# Mutating a minibinder against a BadM/Rrf2 regulator

A surface that mixes charged, aromatic and aliphatic groups poses a chemical problem: a binder must cover the nonpolar parts without stranding charges or crowding the backbone. The target here was such a surface, on a BadM/Rrf2 family transcriptional regulator from Myxococcota, possibly one domain of the protein.

Target sequence: MRLSTKTRYGVRAIFDIAYHGQDQPGVAAQAKDIARREDIPLRYLEQIFQDLKRAGLVESKRGPRGGYSLKRSAEEITLGDVVRALQGPIEEMFVVEDTAQNSSARPRRARQSASAGAAEGSAPATELGSRAITSRTVTVALWRELATHVSQWFDSVSISDLVLRGEELGLPRAGAGQPMYYI

Starting minibinder: HSSSTAEIAIDEFVKLDEEADRKMRAFAEANGDDDEELKKFEKKLDEEYGDDMNFGLIIILAFKKKKEKNQ

Here is the predicted structure of the unmutated complex.
């Protein structure tokens, strides 16, 4: 699994709602406004919002002040939540060839060796345990450990943390800093 | 004054993200509101950029983890 375009835009969209929605009390963020601010094609953003709604991260509202709003507080939504909503388990981003990217090649070769009994022990642990530990066994374990650390990091970063970072960087909010060019 | 490994990885990630964004917008302008074509093009972008962006992300996060440990 790769870092998807949908996920990159989804994080940007949720950040936009959280960051700019505080300056428009009583008004949900309209998808066309988010698409314009974030430079995302509107119809593609609408597809992303359907997935985020399905995952319970955003909600839609009808009416003249309708649009999208967070269904949970920005402090309760993590980067991990958004990634899982849009592309699935984070650990699958880093799964090596024998399980995700080329799952048929490595497991079939390993299964062939396991079927031969005591030869190359790529058999399930219940058959032979660690009998045929290879360099691939060691490196796969490393990538799974990395995937776990990445997942934990994503779950440690809230949308509120991103809002705070935007404030620290001086990102203007929508409607803030009205032009002063006639002064 | 030389850039760190993490800074190089961040710069590369940003360049790939910007290039993918430009391609996505150009496609949407040329092909209008066809949802199925947008989905096909999304998968094409993911195939073209996804591995390099995933690698860049791994480097960035690994470097951040090392820095947290040292603090």
């Amino acid at each position: 699994m790769r870092l998807s375009t949908k996920t990159r835009y989804g994080v940007r969209a949720i950040f936009d709602i959280a960051y700019h929605g505080q300056d428009q009390p009583g008004v949900a963020a309209q998808a066309k406004d988010i698409a314009r601010r974030e430079d995302i094609p509107l119809r593609y953003l609408e597809q992303i919002f359907q997935d985020l709604k399905r995952a319970g991260l955003v909600e839609s509202k009808r009416g003249p002040r309708g649009g999208y709003s967070l269904k949970r507080s920005a402090e309760e939504i993590t980067l991990g939540d958004v990634v899982r909503a849009l592309q699935g388990p984070i650990e699958e981003m880093f799964v090596v060839e024998d399980t995700a990217q080329n799952s048929s090649a490595r497991p079939r070769r390993a299964r062939q060796s396991a079927s031969a009994g005591a030869a190359e022990g790529s058999a399930p642990a219940t058959e032979l345990g660690s009998r045929a530990i290879t360099s691939r066994t060691v490196t796969v374990a490393l990538w799974r450990e990395l995937a776990t650390h990445v997942s934990q990091w994503f779950d440690s970063v809230s949308i509120s943390d991103l809002v705070l970072r935007g404030e620290e960087l001086g990102l203007p909010r929508a409607g803030a800093g009205q032009p002063m060019y006639y002064i | 004054h030389s850039s760190s490994t993490a800074e190089i990885a961040i710069d590369e990630f940003v360049k790939l993200d910007e290039e993918a964004d430009r391609k996505m917008r150009a496609f949407a302008e040329a092909n209008g509101d066809d949802d199925e074509e947008l989905k096909k093009f999304e998968k094409k972008l993911d195939e073209e950029y996804g591995d390099d962006m995933n690698f860049g992300l791994i480097i960035i996060l690994a470097f951040k983890k090392k820095k947290e440990k040292n603090q």

All structures and outcomes below came from computation, and no affinity was measured. Each step mutated the binder and compared the variant with the parent sequence, the best design up to that point. The starting design could not be placed reliably on the target.

## Step 1: D33S

Binder loop residue D33 had no assignable contacts. Predicted affinity following D33S turned out about the same. The binding mode remained uncertain, and the mutation was dropped.

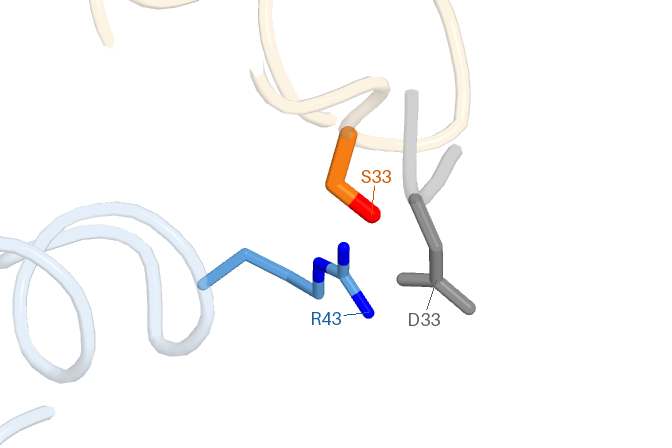
D33S near target R43, with the old side chain in gray, the new one in orange and target residues in blue. The close-ups each come from a single predicted structure, whose polar contacts are dashed; some don't hold up in repeat predictions, and the text doesn't count them.

## Step 2: D21F

D21, in the binder's first helix, also lacked known partners. D21F was predicted to lower affinity. Neither version had a trustworthy placement, so contacts could not explain the loss.

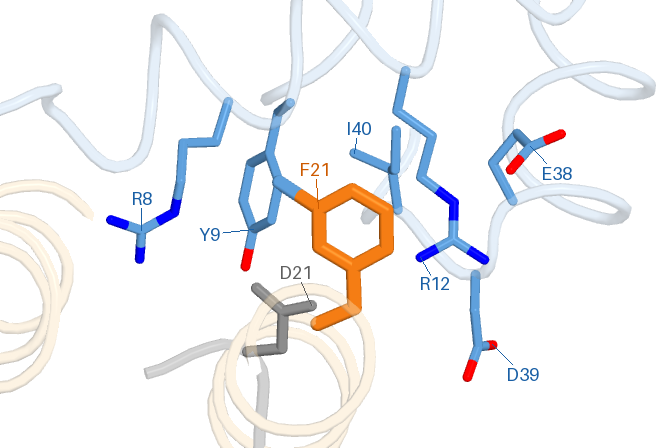
D21F with target R8, Y9, R12 and D39.

## Step 3: N54G

N54 lay in the binder's second helix, its contacts likewise undefined. Modelled affinity after N54G improved greatly. The binder now had a defined position, with G54 just grazing target M1 and L3. Removing the side chain probably let the helix approach the target's N-terminus. N54G was carried forward.

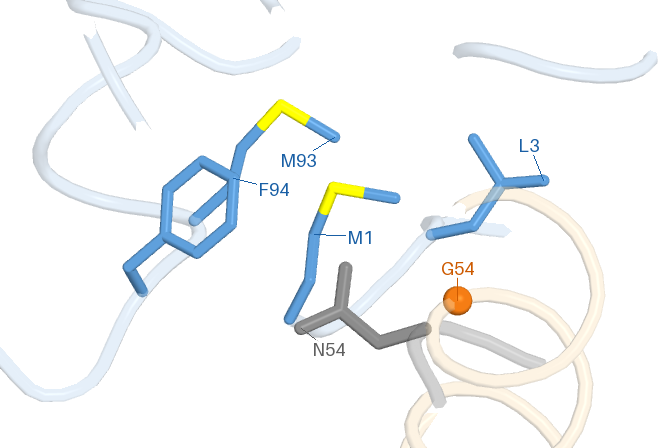
N54G with target M1, L3, M93 and F94.

## Step 4: M24I

Binder M24, in the first helix, rested against target Y9, P41 and Y44. The M24I variant was predicted to associate far less readily than the parent sequence. Isoleucine kept the tyrosines but lost P41, which binder R25 now touched. A shorter, branched chain may have fitted this patch less well than flexible methionine.

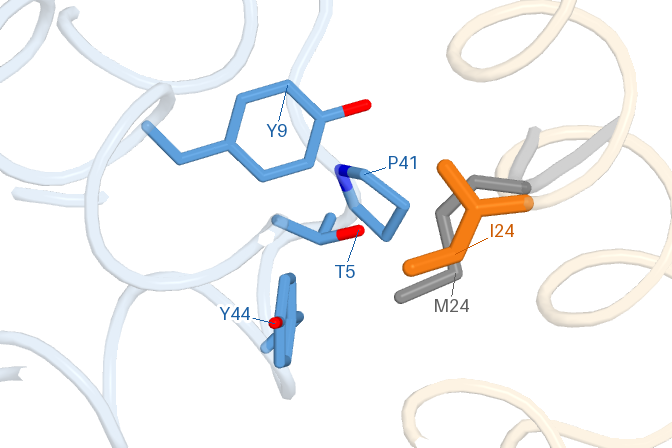
M24I with target Y9, P41 and Y44.

## Step 5: E42A

In the second helix, binder E42 lay against target Y44 and hydrogen-bonded to it. With E42A, computed binding improved. Alanine gave up that bond but touched target T5 as well as Y44, suggesting that a close fit was worth more here than a polar partner. E42A joined the parent sequence.

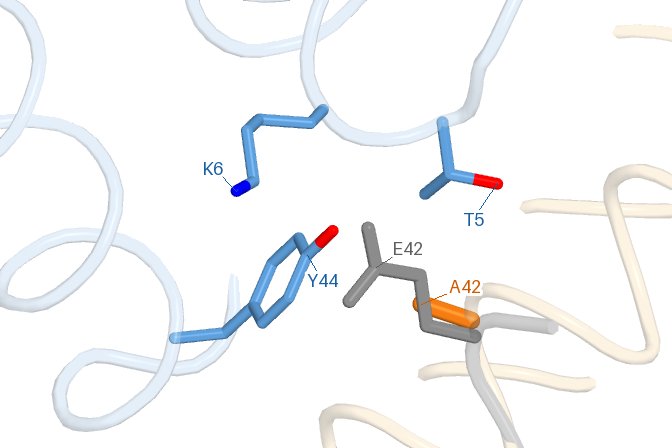
E42A with target T5, K6 and Y44.

## Step 6: D17S

Binder D17, in the first helix, formed salt bridges with target R8 and R12. The D17S variant was predicted to be a far weaker binder than the parent sequence. Its placement became unreliable, probably because neutral serine could not compensate the arginines' charge.

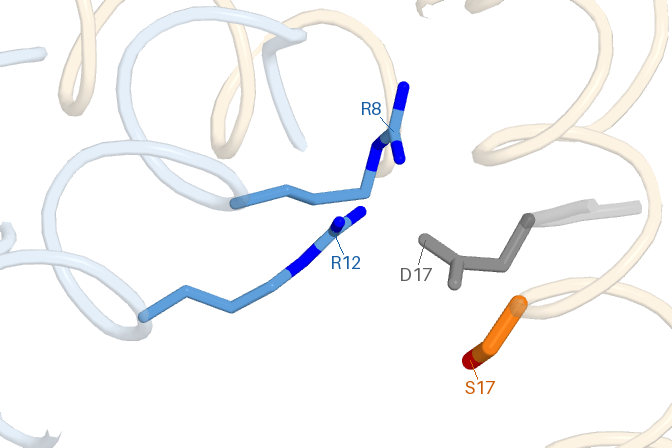
D17S laid onto the earlier design's pose, with target R8 and R12.

## Step 7: D35I

Binder D35, early in the second helix, made a salt bridge with target R43 and a backbone hydrogen bond to Q47. Predicted affinity following D35I turned out far lower. No dependable binding mode remained. The likely cost was the lost charge pairing, though aspartate also suits the start of a helix.

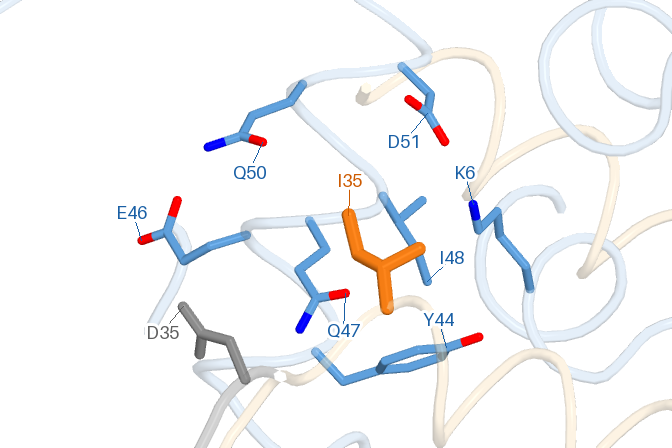
D35I laid onto the earlier design's pose, with target Y44, E46 and Q47.

## Step 8: G50Y

Binder G50, in the second helix, shared a backbone-to-backbone hydrogen bond with target L3. G50Y was computed to be strongly affinity-lowering. Tyrosine lay against target M1 and R2, but that bond vanished, as did binder D51's salt bridge to R2 and binder M53's contact with L3. The ring apparently held the chains apart.

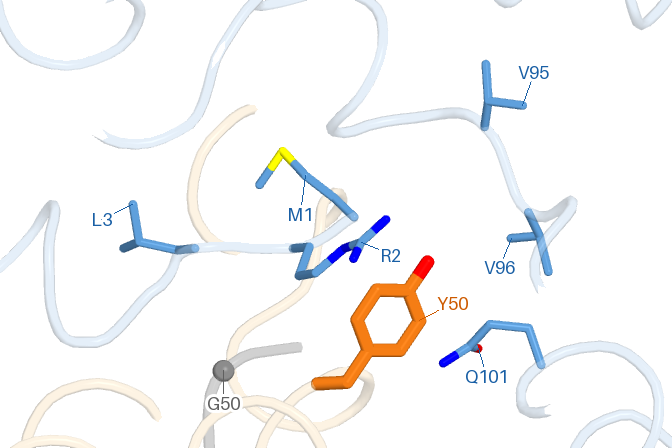
G50Y with target M1, R2 and L3.

## Step 9: M24K

M24K replaced the binder methionine that touched target Y9, P41 and Y44. Expected affinity was sharply reduced. The model no longer settled on a position. Lysine has comparable reach, but its charge probably suited these rings poorly; with isoleucine's result, this suggested that both shape and nonpolar character mattered.

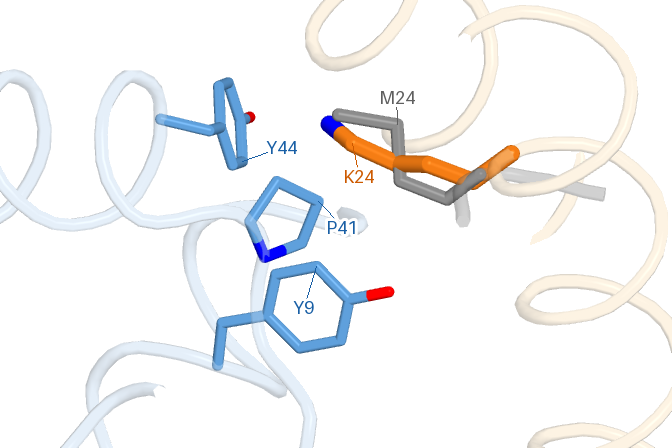
M24K laid onto the earlier design's pose, with target Y9, P41 and Y44.

## Step 10: M53R

Binder M53, in the second helix, contacted target L3 and R8. The M53R variant was modelled as associating far less readily. Arginine hydrogen-bonded to target T5 but brought positive charge beside R8. Binder D46 and D51 gained contacts, while binder F13 and G50 lost target L3 and binder L61 lost W153. Repulsion and lost nonpolar contact plausibly outweighed the gains.

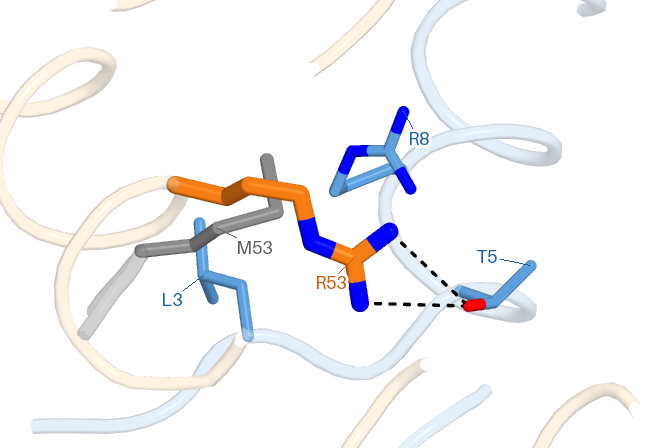
M53R with target L3, T5 and R8.

## Step 11: A42M

Binder A42 sat against target T5 and Y44. With A42M, predicted binding worsened. Methionine additionally reached target Y9, and binder I58 and A62 picked up target V150 and W153. These contacts did not explain the decline, though alanine's advantage over both glutamate and methionine hinted at limited room.

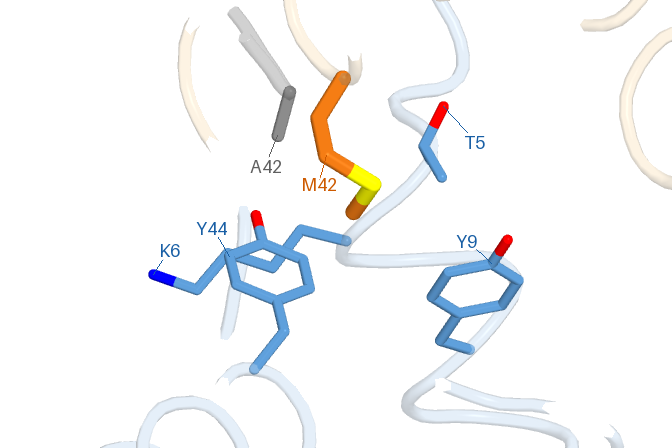
A42M with target T5, Y9 and Y44.

## Step 12: L61Y

Binder L61, late in the second helix, leaned on target W153 and F154. L61Y was predicted to bind much like the parent sequence. Tyrosine kept W153 and traded F154 for H149, apparently an even exchange. Leucine stayed.

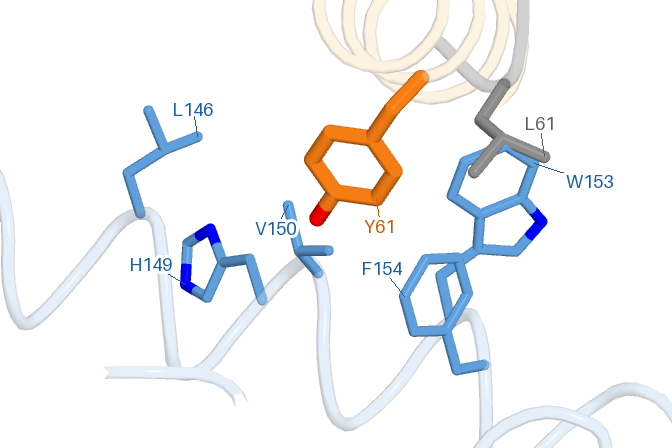
L61Y with target H149, W153 and F154.

## Step 13: A28V

Binder A28, in the first helix, touched target P41. Computed affinity following A28V turned out higher. Valine still met P41, while binder L38 gained target P41 and Y44, and binder D33 gained a backbone hydrogen bond to target R43. Binder D21 lost its packing against target Y9, and binder M24 left Y9 and Y44. The added bulk may have reseated the binder around the proline. A28V was carried forward.

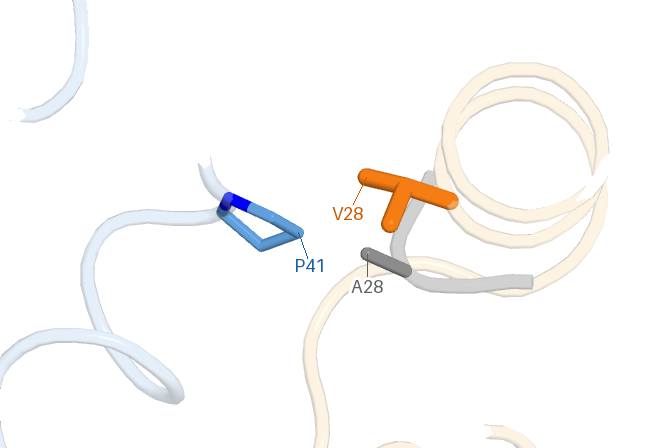
A28V with target P41.

## Step 14: L38T

Binder L38, in the second helix, contacted target P41, R43 and Y44. L38T was predicted to preserve affinity. Threonine lost R43, but binder D33 gained contact with target P41 and hydrogen bonds to the backbone of target L42 and R43, perhaps compensating. The mutation was not kept.

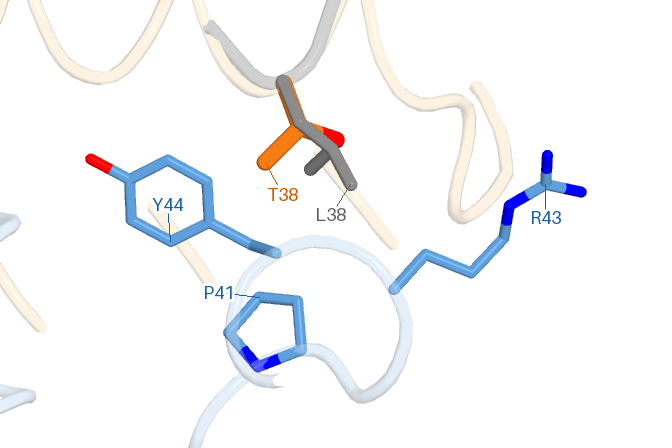
L38T with target P41, R43 and Y44.

## Step 15: D34G

Binder loop residue D34 had no lasting contact with the target. Modelled affinity after D34G fell steeply. Glycine had none either, but the binder shifted: its D33 and A42 lost backbone hydrogen bonds to target R43 and T5, and its L38 left P41. Glycine may have loosened the loop that positioned the helices.

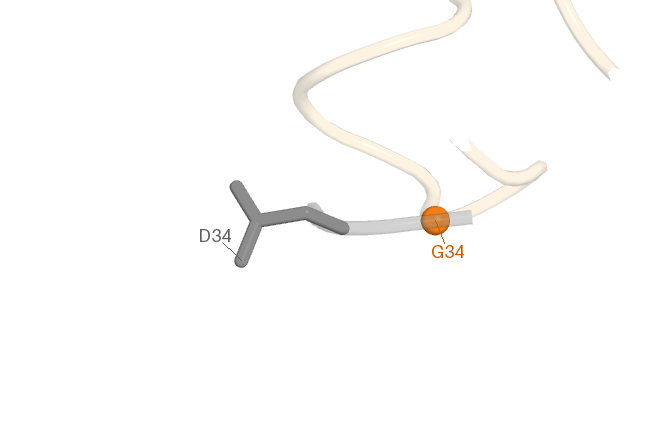
D34G, with the old binder laid onto the new pose and no target residue close enough to draw.

## Step 16: K64L

Binder K64, near the end of the second helix, touched target V157. The K64L variant was expected to associate about as readily as the parent sequence. Leucine made no persistent contact, while binder K65 reached target S156, suggesting a tolerant edge. Lysine was retained.

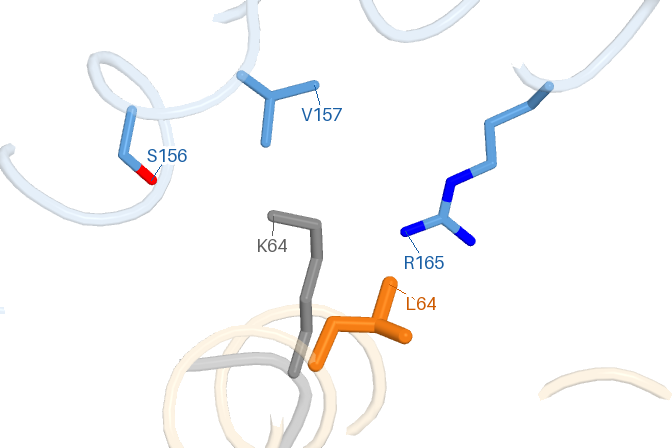
K64L with target S156, V157 and R165.

## Step 17: G50F

G50F replaced the binder glycine whose backbone bonded to target L3. Predicted binding worsened greatly. Phenylalanine only brushed target M1, R2 and L3; binder A42 lost its hydrogen bond to target T5, and binder M53 left L3 and R8. As with tyrosine, ring bulk was the likely problem.

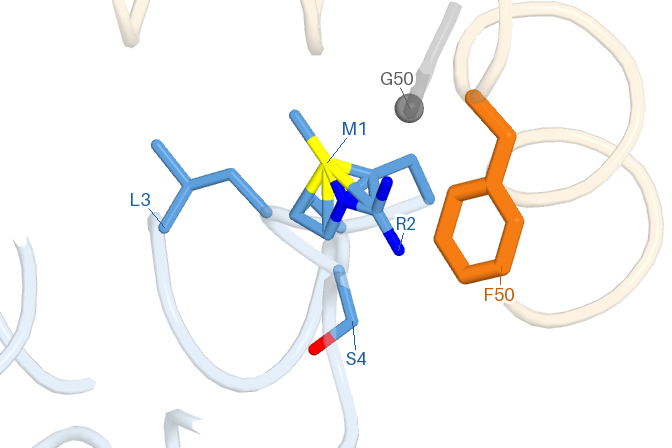
G50F with target M1, R2, L3 and S4.

## Step 18: K39R

Binder K39, in the second helix, lay against target Q47. K39R was computed to bind about as well as the parent sequence. Arginine added a hydrogen bond to Q47, perhaps of little net value in competition with water. It was not adopted.

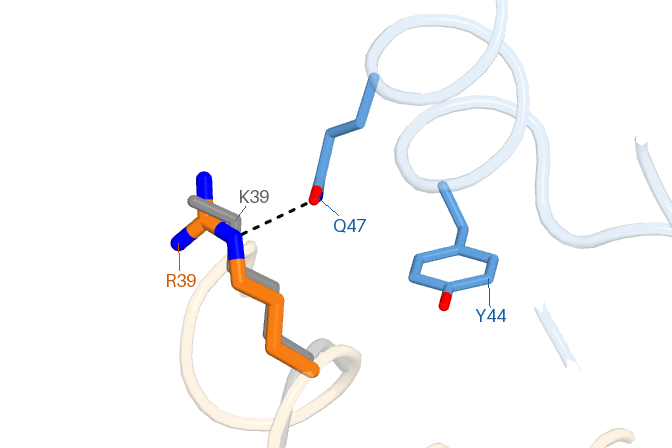
K39R with target Y44 and Q47.

## The resulting design

The best design combined N54G, E42A and A28V. It was predicted to bind far better than the start, with a confidently modelled interface.

Final sequence: HSSSTAEIAIDEFVKLDEEADRKMRAFVEANGDDDEELKKFAKKLDEEYGDDMGFGLIIILAFKKKKEKNQ

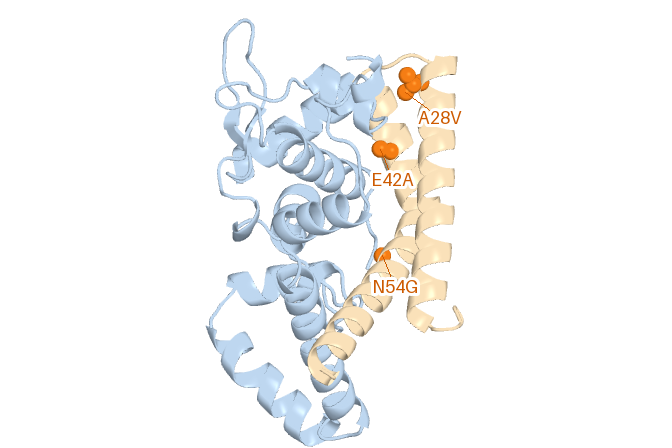
The whole final complex, with the target in pale blue, the binder in pale orange and side chains that differ from the start as orange spheres.

## What this target wants

The predictions favored a close approach to the target's N-terminal segment: glycine at binder positions 50 and 54, and alanine at 42 beside target T5 and Y44.

They favored acids opposite the target's arginines. Binder D17 paired with R8 and R12, and D35 with R43, and replacing either was very costly. In the final model, binder D21 also met R8 and R12, and binder D51 met R2.

Nonpolar side chains carried much of the rest: binder M24 and V28 at target P41, binder F13, M53 and L57 at target L3, and binder I58 and L61 at target W153. Of these, F13, L57 and I58 were never varied. Positions 38, 39, 61 and 64 tolerated the substitutions tried.

The predictions argued against aromatic rings at binder position 50, long side chains at 42, isoleucine at 24, positive charge at 24 or 53, and glycine at loop position 34. Extra contacts alone did not ensure better predicted binding.